User: Which surface of this Methanococcoides acylphosphatase does the minibinder cover?

Target: MAGGCKRILVRGFVQGVGFRPFIYRIAKKYGLHGYVRNTGGRVEIVVEGNMSNIDRFLYDLNFKNPPRSKIDTVEVNGSINSNYRDFSILDSRSETTPDSIMI

Starting binder: SEKIEKLIEKILEKYLKKNGDGSNESLKKMFEEVLKEVIKEGGFSEDEAEDESKRQYYFIIFLRARDKFLAKQ

The predicted pose of the binder on its target:
């Protein structure tokens, strides 16, 4: 309830290596809502929920990533709460196909 | 632990003043550099820095200190 929202952009070798399923798992582990998707060669993550759990999510993101992934940079910015009801893996920036083809 | 927490905050603030706000820098790299300085200052041993529970706790302190610094800019 008393929480926040962060938008996270990850650069590196993070597509095709189990990275989005990994993000889904740790978001669920910490009870966070939002989404993950591929965007312009990066991975975009939005997490909303308890700030302490967002911090724990960020630890796992940086130190528990899949062995075949390689993170070069992680950009973290505050975002406005959007009251996400769950955590979803979204389509890769499909401009003509919104949420209906994800998950 | 309060002593170590304050040391992390001090070293991070010094790092960020010297190197900019760090918004596009690898958080892992930045944390590891801060941790090296904490060990150098005698805040804890290398064995303690490898303890997963302590690393997670100190990383959270590091993130909160970073957020405080950025909120002041």

Expert: It covers a helix bearing the target's D55, L58, Y59 and F63, the K64 just beyond it, and neighboring strands bearing K6 and V74. Binder helices 2 and 4 supply most of the contacts. The structures are models, so every effect on binding is a prediction, not a measurement.

User: What does K28N/L63W do? Binder K28 rests on the target's F63, and binder L63 on its D55 and L58.

Expert: Computed binding goes down, and the mutant has no reliable placement on the target. Tryptophan may be too bulky here, or asparagine too short to reach.

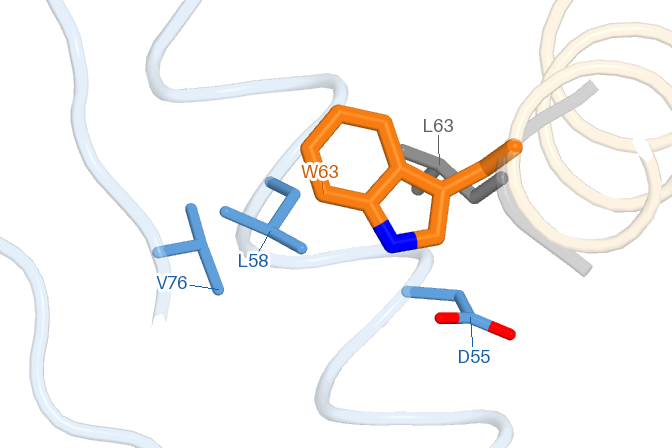
L63W near target D55, L58 and V76, with the old side chain gray, the new one orange and target residues blue. These views use one predicted model apiece and draw its polar contacts as dashes; some don't hold up in repeat predictions, and the text doesn't count them.

User: And I4V/R55A/Q56M? Binder I4 makes no lasting contact, while R55 and Q56 lie against target Y59.

Expert: The swaps are predicted to be tolerated, with little change. A55 only grazes Y59, M56 meets target R56 and Y59, and binder E52 loses its hydrogen bond to Y59. Methionine's added contact may offset the losses.

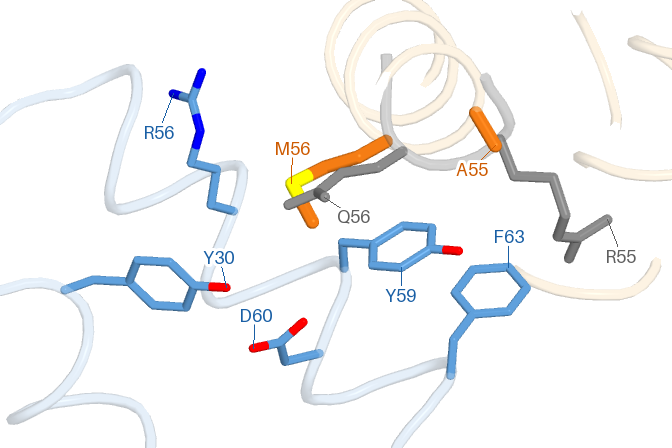
Q56M and R55A near target R56, Y59 and F63.

User: What about S23M/R55E/F59R? Binder S23 brushes target E75, R55 touches Y59, and F59 sits among target L58, Y59 and F63.

Expert: This is predicted to destabilize the complex, and no dependable binding arrangement emerges. Putting a charged arginine into that hydrophobic cluster is a plausible cause, though the other swaps may contribute.

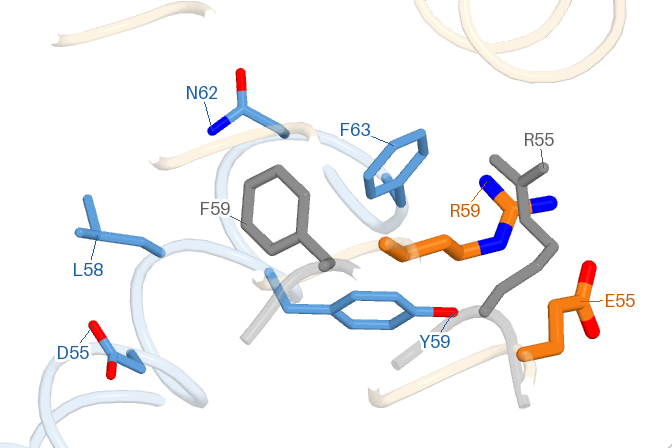
F59R and R55E near target L58, Y59 and F63.

User: How does S23R/S26N/D67E fare? Both serines skim the target strand from D72 to E75, and binder D67 forms a salt bridge with target K6.

Expert: The modelled interface improves, making this mutant the incumbent. N26 hydrogen-bonds to the backbone of target I71, R23 lightly touches V74 and E75, and E67 keeps the salt bridge. Asparagine's amide may help anchor the binder loop, but the gain belongs to all three swaps together.

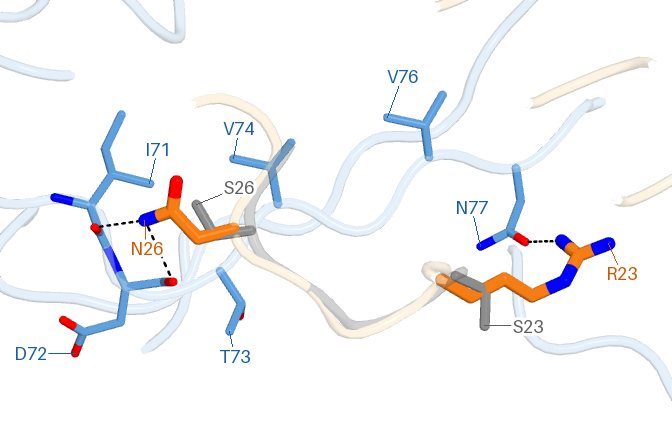
S26N and S23R along target I71 through V74.

User: What happens with I60A? Binder I60 leans on target D55.

Expert: Computed binding goes up sharply, and the swap is carried forward. A60 still touches D55, so the contacts alone do not explain it. Perhaps a small, helix-favoring residue fits better than a branched hydrocarbon pressed against a carboxylate.

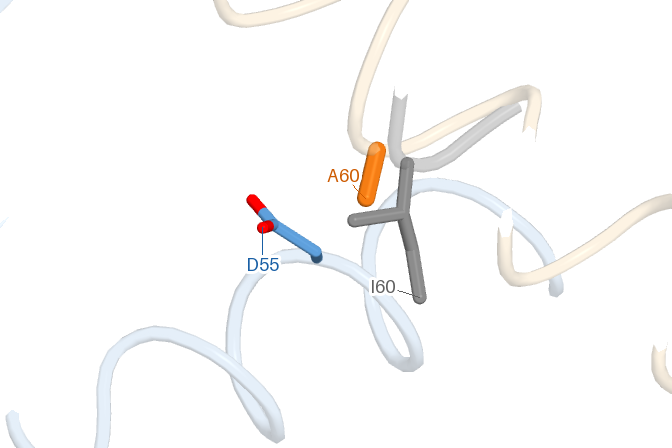
I60A beside target D55.

User: And R55M/R64G/E67L? Binder R55 now hydrogen-bonds to target Y59, while R64 and E67 form salt bridges with target D55 and K6.

Expert: The combination is predicted to be highly damaging. M55 still touches Y59, but its hydrogen bond and both salt bridges are gone. Binder F59 gains target N62, while L63 leaves D55 and E52 loses its bond to Y59. The missing charge pairs probably matter, and glycine may loosen the helix.

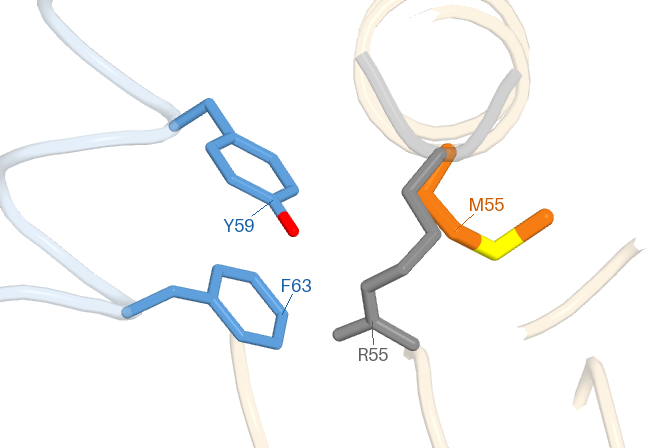
R55M near target Y59 and F63.

User: What does E32R/E67Q do? Binder E32 lies against target F63, and E67 pairs with K6.

Expert: The modelled interface deteriorates greatly. R32 holds no contact, Q67 offers K6 only a hydrogen bond, and binder E52's bond to Y59 disappears. A neutral amide may be a poor substitute for the acid, though E32R could be equally responsible.

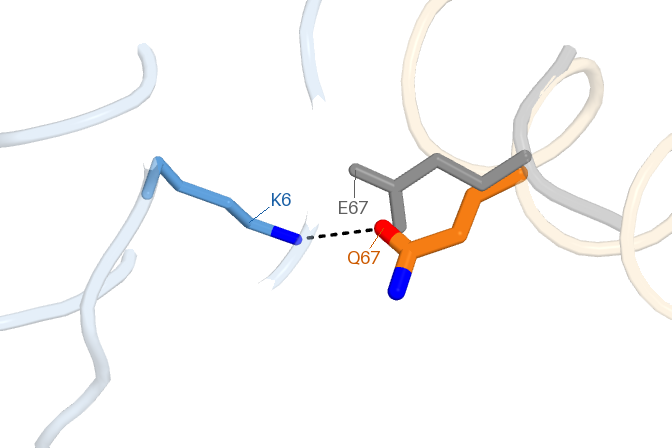
E67Q beside target K6.

User: How about E52D/R55Y? Both old residues touch and hydrogen-bond to target Y59. E52 also forms a salt bridge with target K64, near the like-charged D60.

Expert: Computed binding drops steeply. D52 keeps the links to Y59 and K64. Binder Y55 meets target Y59 and F63 without a hydrogen bond, and binder E32 leaves F63. The new ring may crowd this patch, or the shorter acid may strain the fit.

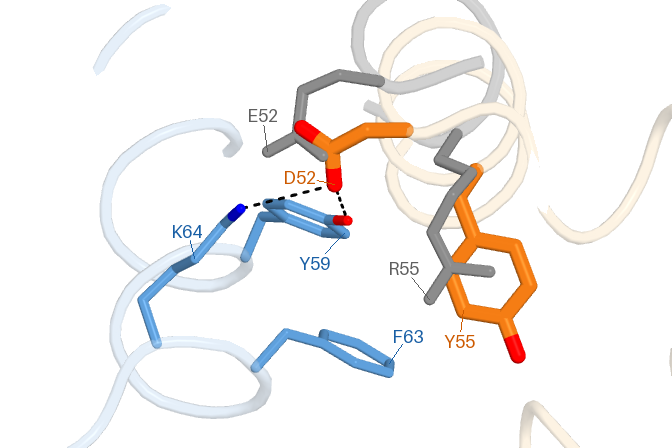
E52D and R55Y near target Y59, F63 and K64.

User: What of N24S? Binder N24 just grazes target T73 and E75.

Expert: Computed binding holds steady, and the incumbent stays. S24 brushes only T73, so little seems to depend on this side chain.

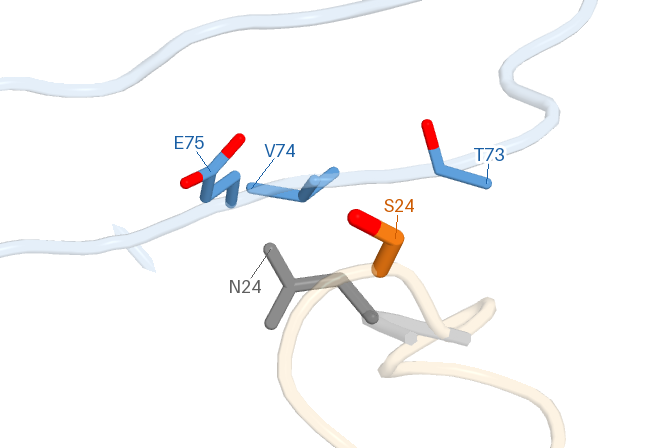
N24S near target T73, V74 and E75.

User: And R55K/R64W/R66M? These binder arginines respectively hydrogen-bond to target Y59, pair with D55 and skim V74.

Expert: The modelled interface deteriorates. K55 touches Y59 and F63 without the hydrogen bond, W64 and M66 make no lasting contact, and binder L63 leaves D55. New contacts from binder R23 to target N77 and binder F59 to target N62 apparently cannot compensate. Losing D55's positive partner is a likely cost.

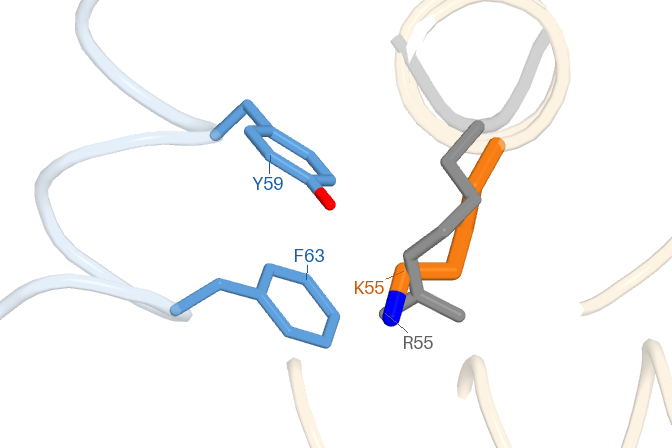
R55K near target Y59 and F63.

User: What does E25N/E52K change? Binder E25 skims target D72 through V74, and E52 engages Y59 and K64.

Expert: It is predicted to destabilize the complex. N25 touches T73 and makes a backbone-to-backbone hydrogen bond with V74, while N26 releases I71. Binder K52 loses Y59 and sits near target K64, so repulsion probably replaces attraction.

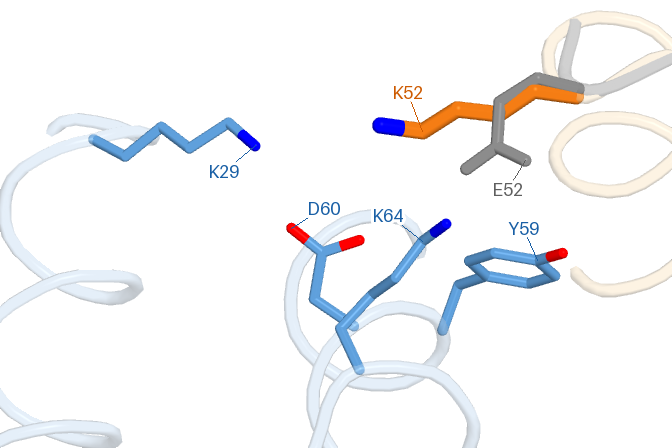
E52K near target Y59, D60 and K64.

User: And E52V/R55I, replacing both binder side chains that hydrogen-bond to target Y59?

Expert: Computed binding goes down. Both new residues scarcely reach Y59, the salt bridge to target K64 is gone, and binder E32 leaves F63. These branched hydrocarbons seem too short, and neither side chain can make polar bonds.

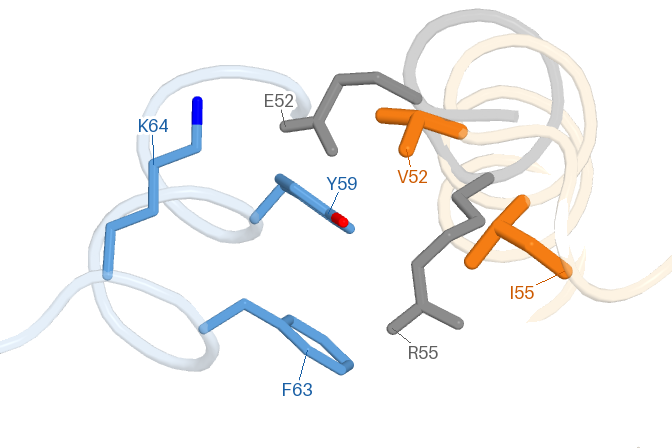
E52V and R55I near target Y59, F63 and K64.

User: How does K28E/L63F fare? Binder K28 rests on target F63, and binder L63 on D55 and L58.

Expert: The pair is predicted to be severely damaging. E28 still touches the target's F63, the new phenylalanine trades D55 for V76 while keeping L58, and binder E52's bond to Y59 is lost. As with tryptophan, a ring may be too large, but both aromatic swaps come with the loss of K28.

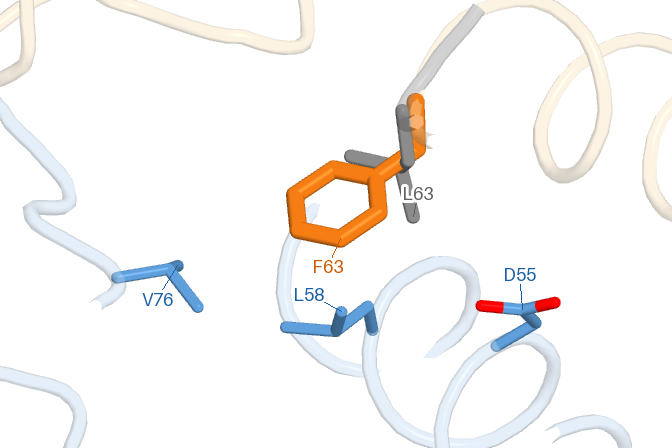
L63F near target D55, L58 and V76.

User: What about E52A/R64F/R66T? Binder E52 engages target Y59 and K64, R64 pairs with D55, and R66 brushes V74.

Expert: Computed binding falls a long way, and the binder's position becomes uncertain. Removing two salt bridges at once is the likely reason.

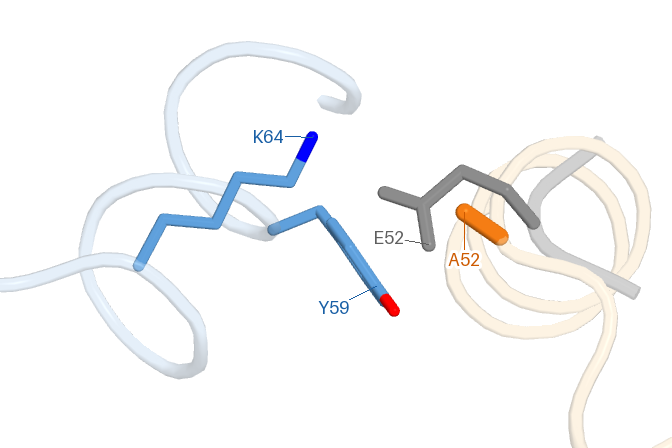
E52A near target Y59 and K64.

User: And D21N/E25V? Binder D21 has no stable contact, and E25 skims target D72 through V74.

Expert: This is predicted to be advantageous, and the mutant becomes the incumbent. V25 makes a backbone-to-backbone hydrogen bond with V74, and binder N24 bonds to T73. N21 stays out of contact, and the hydrogen bonds from N26 to I71 and E52 to Y59 lapse. Shedding two negative charges may ease the loop's approach to a strand carrying D72 and E75. N25 made the same backbone bond, so it does not require valine.

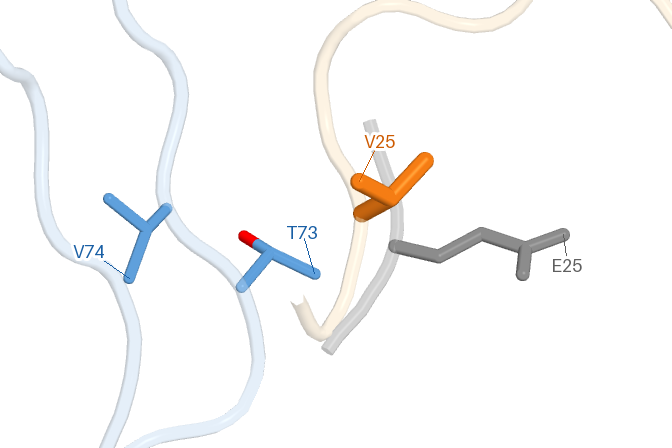
E25V beside target T73 and V74.

User: What does N24R do, now that binder N24 touches and hydrogen-bonds to target T73?

Expert: The swap is predicted to be tolerated, without a gain, so it is not kept. R24 touches T73 and the like-charged target R11. Binder N26 regains I71, while K28 loses a contact with target N62. These changes may cancel.

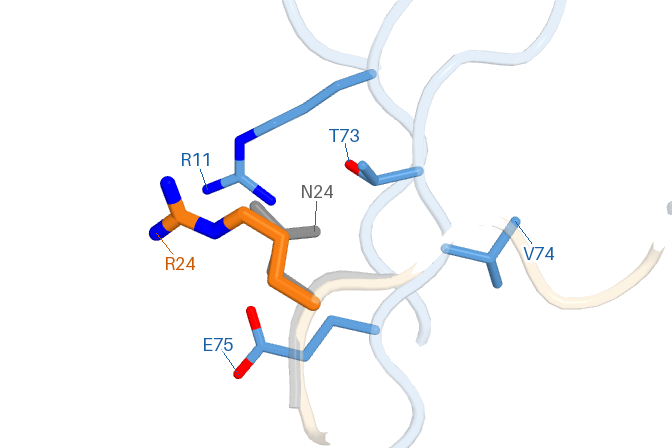
N24R near target R11 and T73.

User: And N24R/L27Q/Q56M? Binder N24 bonds to target T73, L27 rests on V74, and Q56 on Y59.

Expert: The modelled interface deteriorates. R24 meets target R11 but leaves T73, and M56 touches target R56 and Y59. Q27 stays against V74 and hydrogen-bonds to target N62, which binder K28 loses. Since the other swaps appear in tolerated mutants, suspicion falls on placing a polar amide against hydrophobic V74.

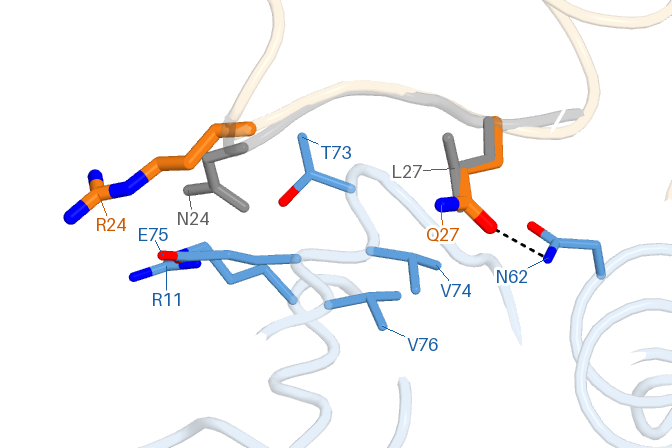
N24R and L27Q near target R11, N62 and V74.

User: What about K3R/N24R/Q56M? Binder K3 has no lasting contact, N24 bonds to target T73, and Q56 touches Y59.

Expert: Computed binding is essentially unchanged, and the incumbent stays. R3 remains out of contact, R24 touches target R11 and T73, and M56 meets target R56 and Y59. With L27 intact, this strengthens the case against L27Q.

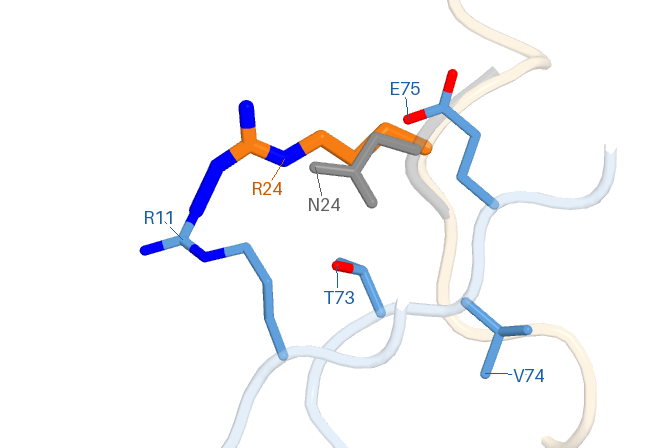
N24R beside target R11 and T73.

User: Which design comes out best?

Expert: The one carrying D21N/S23R/E25V/S26N/I60A/D67E. Its computed binding is far above the starting design's, and its interface is modelled with confidence.

Final binder: SEKIEKLIEKILEKYLKKNGNGRNVNLKKMFEEVLKEVIKEGGFSEDEAEDESKRQYYFAIFLRAREKFLAKQ

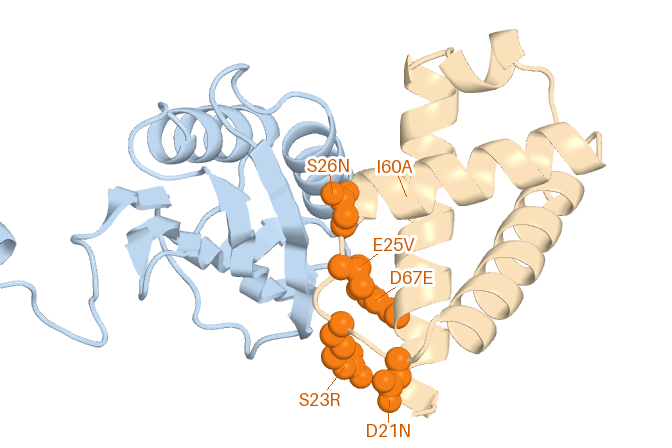
The final complex, with the target pale blue, the binder pale orange and side chains that differ from the start as orange spheres.

User: What does this target want from a binder?

Expert: The predictions favor a hydrophobic center, with binder F59 against target L58, Y59 and F63, binder F31 on F63, and leucines at binder positions 27 and 63 against V74 and L58. Position 60, facing target D55, does much better with alanine than isoleucine.

Around that center they favor complementary charges: binder E52 for target K64, binder R64 for target D55, and binder E67 for target K6. Long side chains suit binder positions 55 and 56 beside Y59, although alanine at 55 is tolerated in one combination. The binder loop does well hydrogen-bonding to the target strand, through V25's backbone to V74 and N26 to the backbone of D72, while position 24 accepts several polar residues.

They disfavor removing or reversing the paired charges, polar residues at binder positions 27 and 59, and aromatic rings at 55 or 63. Those warnings come from combined swaps, so each is less certain than the predicted benefit of I60A.